# Fitting a helical minibinder to an anti-sigma factor antagonist

This site on an anti-sigma factor antagonist poses a problem of mixed chemistry. Leucines and valines offer surface to bury, but among them lie hydroxyls, an amide, charged groups and exposed backbone. A binder has to cover the nonpolar parts without stranding the polar ones.

Target sequence: MDRQHIGSAQPARLRVEVRTVDGRSELLIPVGELDHHTAELLRAPLDSALDAGRSRLVVDCSGLGFCDSTGLNVLLGARLRADAAGGGVHLVAMRPAVARVFHITGAEAVFTLHDTLGTALPG

Starting binder: SSRRERLKVMARSLLREYREEGMSVEDVLEIFRNLVKALFPDEGMSEEEIEEIFEEVLEEMNQ

Backbone model:
């Protein structure tokens, strides 16, 4: 089956790569814009990782150019579920514009923040 | 209390940031609720208390 959309498709403004790191840890790499139109593209793999028992979630934000309130809420929901399962959400390499939104609202206090992916991965 | 004042500052910041984006008050309240739960998981703040703080800030901002 051809997966290409013919003629009328617009490019997705967000794509999310998912890599299982180990039995409890998952790496998610969103690239693009996280907003009310794209939020499900990140929420679904976060939920899937948690459903599979991976409660240590690492989100590499280096390719994330925009995050609105809906995107923030997706991450907060994942944080609450991960914490309840004994894990947490680690946010990596947030660009200044995205980091500012987290700072202004106080949301940065509820996540573990890293400058680089290496400090966020287990080992 | 210091916690209540911190929560009011947070609610105010959320309302300012997201009102300019056109978000509903209900959606902002959900974000506030989730932040409070994440920040104070062991303190047992009731849903009613969270909503009262949020409504107080909302009324203050509408004056």

All structures here were modeled, and every binding outcome is a prediction drawn from those models rather than a measurement.

At the start, the binder's first helix placed S13 against target I104, L14 on T105 and Y18 on S69, which the loop residue M23 also touched. Its second helix ran from I31, on target S69 and N73, through N34 and L35, on L76, to A38 and L39, on V110. Mutations always refer to the binder.

## E30G

E30G left predicted binding about the same and was not kept. Glutamate and glycine alike only grazed target N73, so there was apparently little to lose.

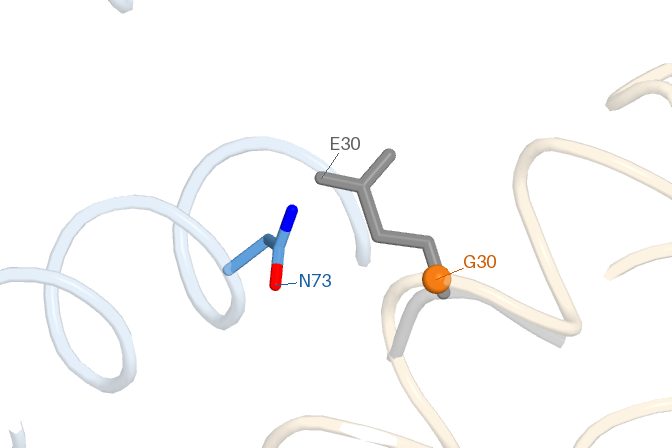
E30G beside target N73, with the old side chain in gray, the new one in orange and target residues in blue. The close-ups each come from a single predicted structure, whose polar contacts are dashed; some don't hold up in repeat predictions, and the text doesn't count them.

## M10L, S13H and I31V

Together, M10L, S13H and I31V scored below the starting design. M10 had brushed target T105, S13 had hydrogen-bonded to the I104 backbone, and I31 had rested on S69 and N73. The variant could not be placed reliably, so the cause stayed unclear.

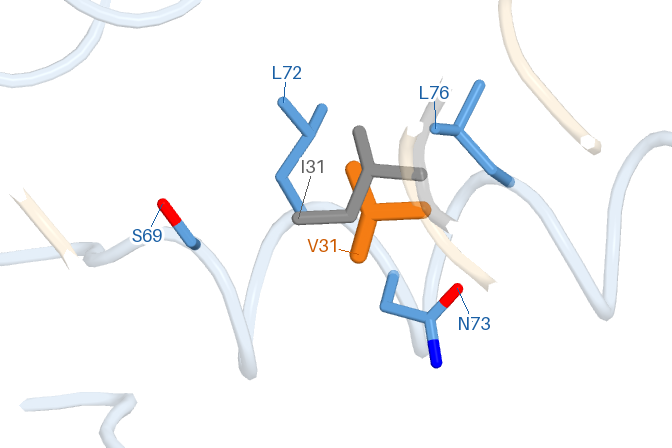
I31V with target S69, L72, N73 and L76.

## E17Q

Computed binding hardly moved with E17Q, and it was set aside. The glutamate had made only glancing contact with target V101. What the neutral amide did instead was unclear, since its modeled placement was uncertain.

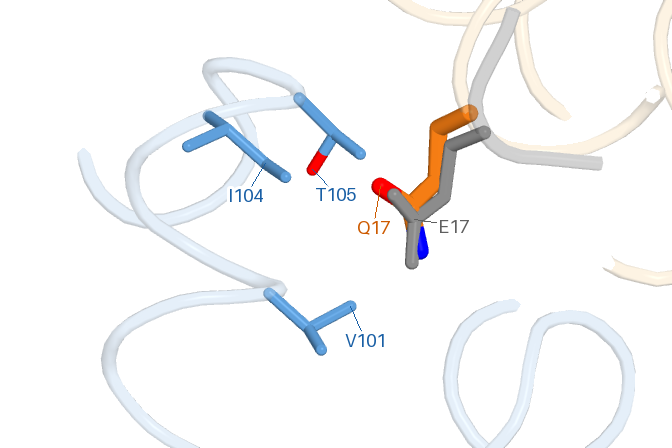
E17Q with target V101, I104 and T105.

## I31V, A38E and L39E

The combination of I31V, A38E and L39E was predicted to bind worse. Besides trimming position 31, it put two carboxylates where binder A38 and L39 had covered target V110. Charge against that nonpolar surface was a plausible cost, but no dependable pose emerged to show it.

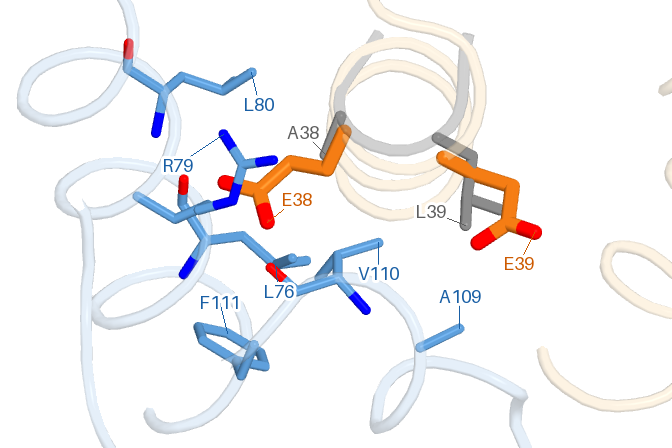
A38E and L39E laid onto the earlier pose, near target R79, A109 and V110.

## E30S, N34I and L35V

With E30S, N34I and L35V, computed binding went down. Isoleucine could not reproduce N34's hydrogen bond to target N73, and valine had less reach than the leucine spanning target L76, A107 and V110. Either might have mattered, though the variant's binding mode was unresolved.

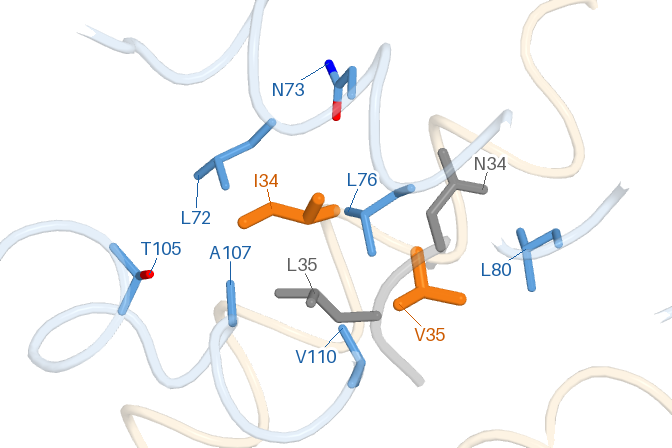
L35V and N34I with target N73, L76, L80, A107 and V110.

## E5D, M23S and L39A

E5D, M23S and L39A scored far above the starting design and became the current lead. Position 5 had no lasting target contact before or after. In the loop, serine replaced methionine's packing on target S69 with a hydrogen bond, a natural match for a hydroxyl. A39 only skimmed target V110, where leucine had covered both A109 and V110.

Elsewhere, binder E17 and Y18 gained packing on target V101, and Y18 on D68. The smaller side chains may have let the helices seat better, but no mutation could be credited separately.

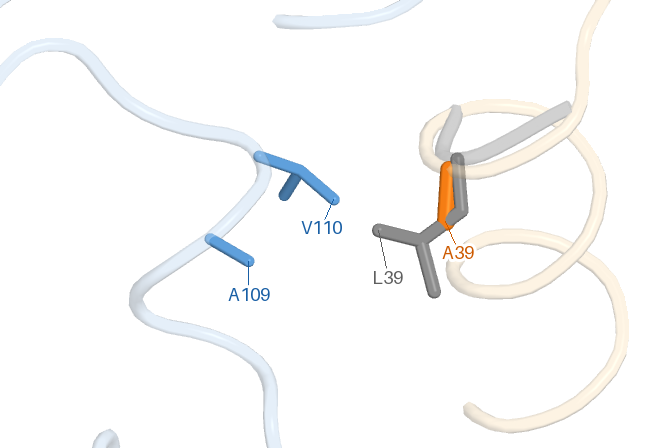
L39A beside target A109 and V110.

## E21G, I31L and A38M

Predicted binding was greatly reduced by E21G, I31L and A38M. Glycine removed a like-charge pairing with target D68, but also the packing there. L31 touched the same residues as isoleucine. M38 spread onto target L76 and L80, while the backbone hydrogen bond from A38 to target R79 disappeared and binder N34 lost L80. Crowding by methionine was one possible explanation.

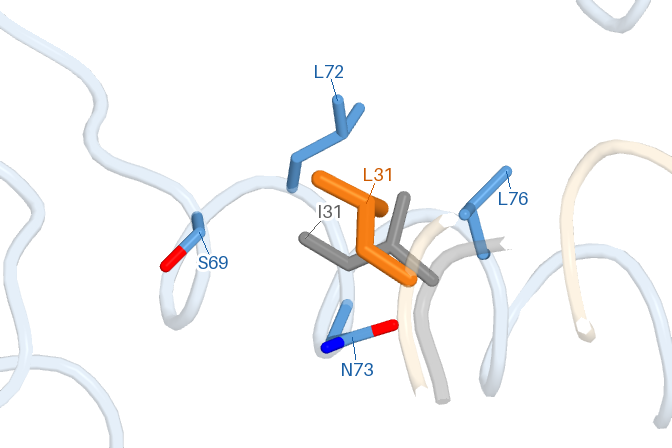
I31L with target S69, L72, N73 and L76.

## L14Q

L14Q alone scored far below the current lead. Glutamine still lay on target T105 and even added a hydrogen bond to its backbone, while binder Y18 gained T105 and lost D68. The new bond probably did not repay the cost of taking an amide out of water where leucine had fitted.

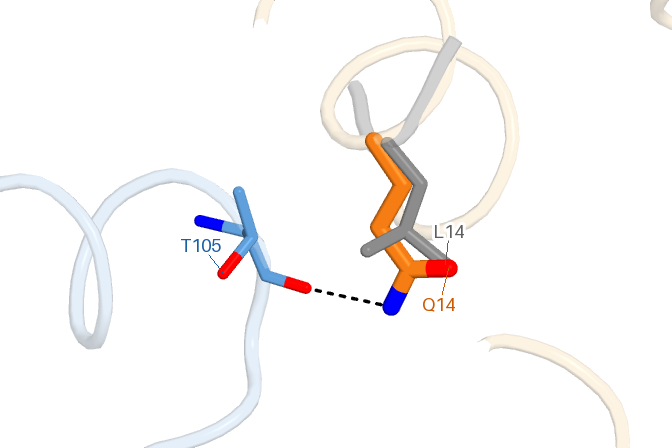
L14Q beside target T105.

## L14M, K37T and A39Q

The variant carrying L14M, K37T and A39Q was predicted to bind much worse. M14 stayed on target T105, T37 gave up a faint contact with L80, and Q39 brought a polar side chain onto V110. Binder E17 and Y18 both lost target V101, and Y18 also lost L72. New contacts, from Y18 to target T105 and I31 to L76, evidently did not compensate.

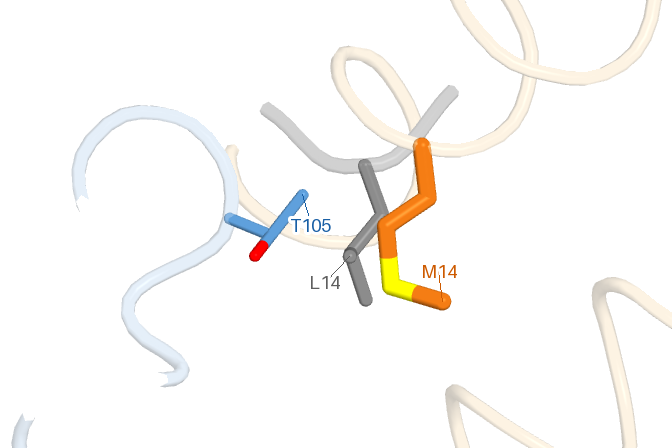
L14M beside target T105.

## L35K and K37S

Computed binding fell sharply with L35K and K37S. Binder L35 had nestled among target L76, G106, A107 and V110, whereas K37 merely brushed L80. Placing a charge in that largely nonpolar patch seemed the likelier problem, although no trustworthy pose was available.

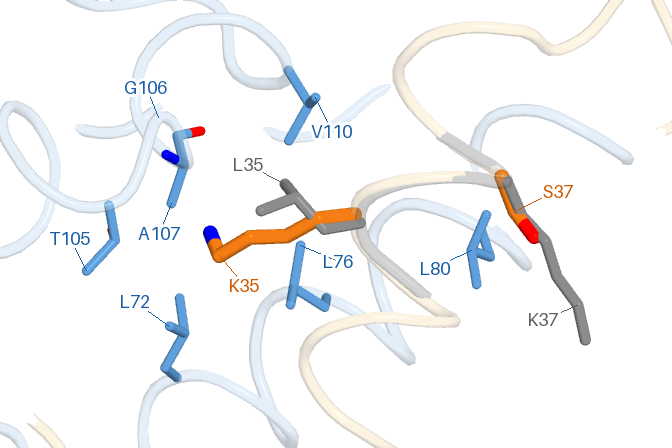
L35K and K37S laid onto the earlier pose, near target L76, L80, A107 and V110.

## L35Y

On its own, L35Y greatly reduced predicted binding. Tyrosine kept target G106, A107 and V110 and hydrogen-bonded to the G106 backbone, but it lost L76. With the earlier valine and lysine variants, this suggested that the patch suited leucine's particular size and shape.

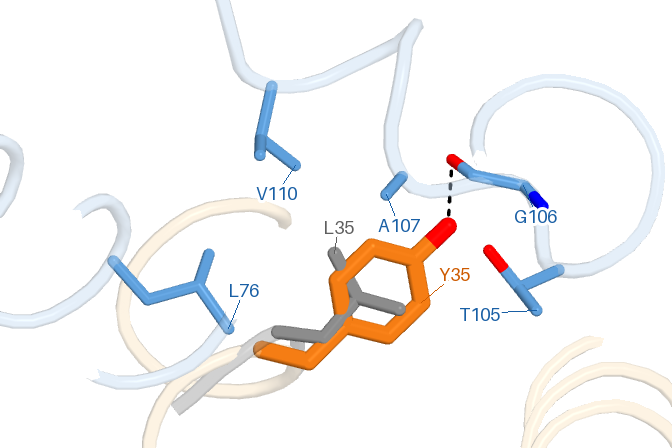
L35Y with target L76, G106, A107 and V110.

## E30G

Made in the current lead, E30G left predicted binding essentially unchanged and was not adopted. As before, both residues made only marginal contact with target N73.

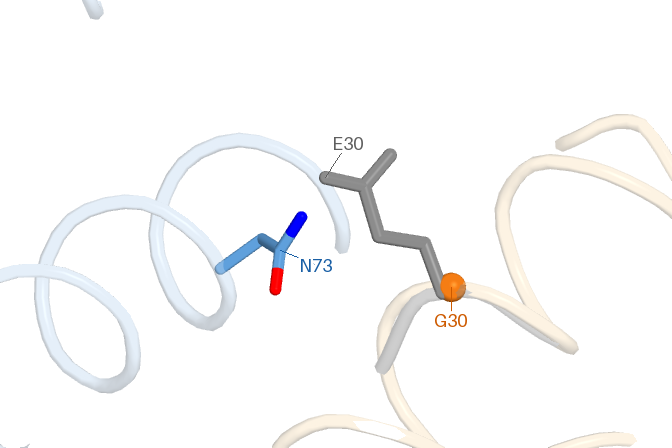
E30G beside target N73.

## S13N and E17Q

S13N with E17Q improved predicted binding, and this variant became the current lead. Q17 covered target V101 and T105 as glutamate had, perhaps at less cost without the charge. Yet N13 only grazed target I104, losing serine's hydrogen bond, and binder Y18 lost V101. The contacts did not explain the gain, and E17Q alone had made little difference in the starting design.

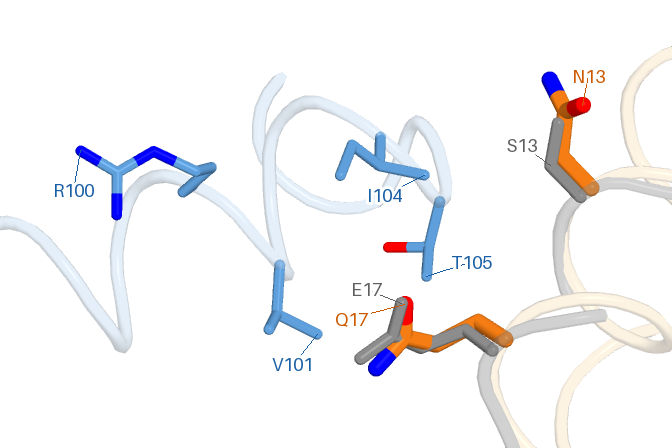
E17Q and S13N with target R100, V101, I104 and T105.

## M10L, Y18L and D42K

M10L, Y18L and D42K together scored below the current lead. Position 10 still only brushed target T105, and 42 stayed clear of the interface. The visible loss was at 18, where tyrosine had bridged target D68, S69, L72 and T105 and leucine reached only S69. Binder Q17 also lost target V101 and T105, suggesting that the ring had helped seat its neighbor.

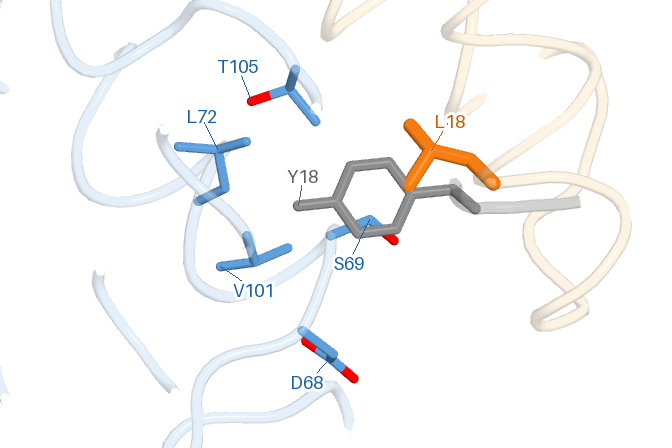
Y18L with target D68, S69, L72, V101 and T105.

## Y18T, I31S and K37V

Computed binding went down with Y18T, I31S and K37V. T18 scarcely reached target D68 and S69, S31 hydrogen-bonded to the S69 backbone but left L72, and V37 had no steady contact. The binder shifted, with L14 and Q17 forming hydrogen bonds to target S69, while the bonds from S23 to S69 and A38 to R79 broke. Shrinking both residues that had covered target L72 may have let it slide.

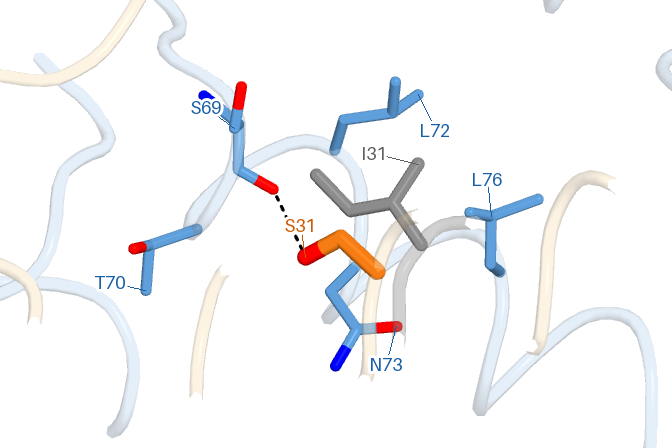
I31S with target S69, T70, L72, N73 and L76.

## M10Q and A38R

The pair M10Q and A38R was predicted to bind far worse. M10 had been peripheral, but A38 had sat against target R79 and V110. A long cation there could have crowded and repelled R79, though the model gave no reliable placement to check.

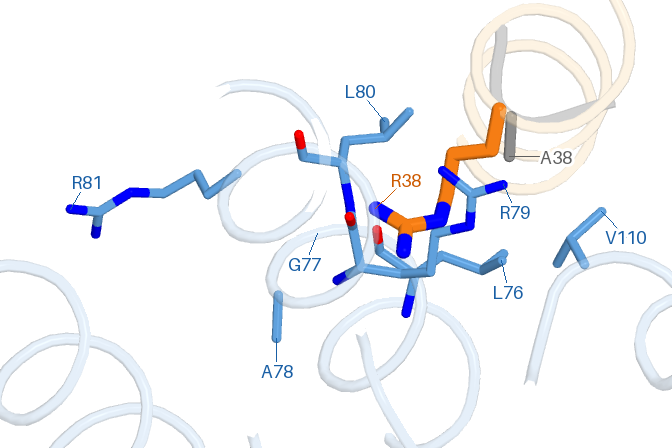
M10Q's companion mutation A38R laid onto the earlier pose, near target L76, R79, L80 and V110.

## I31V

I31V by itself scored above the current lead and was kept. Valine retained target S69, L72 and N73 with one methyl group fewer, and binder Y18 regained V101. Slightly less bulk may have allowed closer seating. The earlier variants containing I31V had probably suffered from their other mutations or their different background.

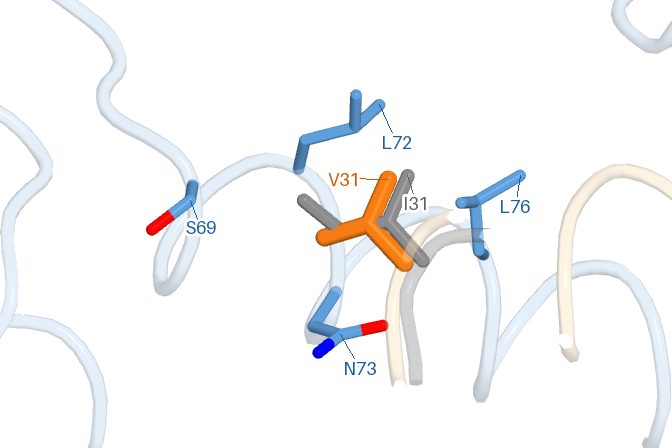
I31V with target S69, L72, N73 and L76.

## The final design and what the target wants

That last variant was the best overall, with predicted binding far above the start and a confidently modeled interface. It carried E5D, S13N, E17Q, M23S, I31V and L39A.

Final binder: SSRRDRLKVMARNLLRQYREEGSSVEDVLEVFRNLVKAAFPDEGMSEEEIEEIFEEVLEEMNQ

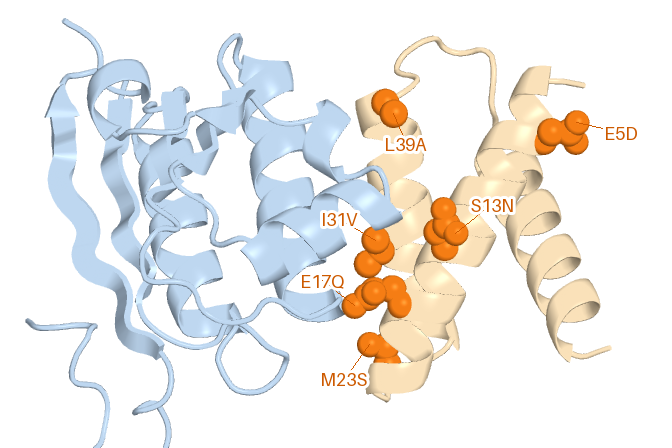
The final complex, with the target in pale blue, the binder in pale orange and side chains differing from the start as orange spheres.

The predictions favored leucine at binder position 14, on target T105, and at 35, among target L76, G106, A107 and V110. They also favored a broad aromatic side chain at 18, spanning target D68 to T105, and a compact nonpolar one at 31, over target S69, L72 and N73. Alanine at 38 and 39, beside target V110, went with the best designs, although those positions were never changed alone.

Around these sat neutral polar residues. In the final model, binder N13 hydrogen-bonded to the target I104 backbone, S23 to S69 and N34 to N73, while Q17 lay on V101 and T105. Binder position 30 tolerated losing its side chain.

The predictions argued against charge or bulk at binder positions 35, 38 and 39, and against shrinking 18. Most clearly, at 14 and 35, they disfavored trading a well-fitted leucine for an extra hydrogen bond.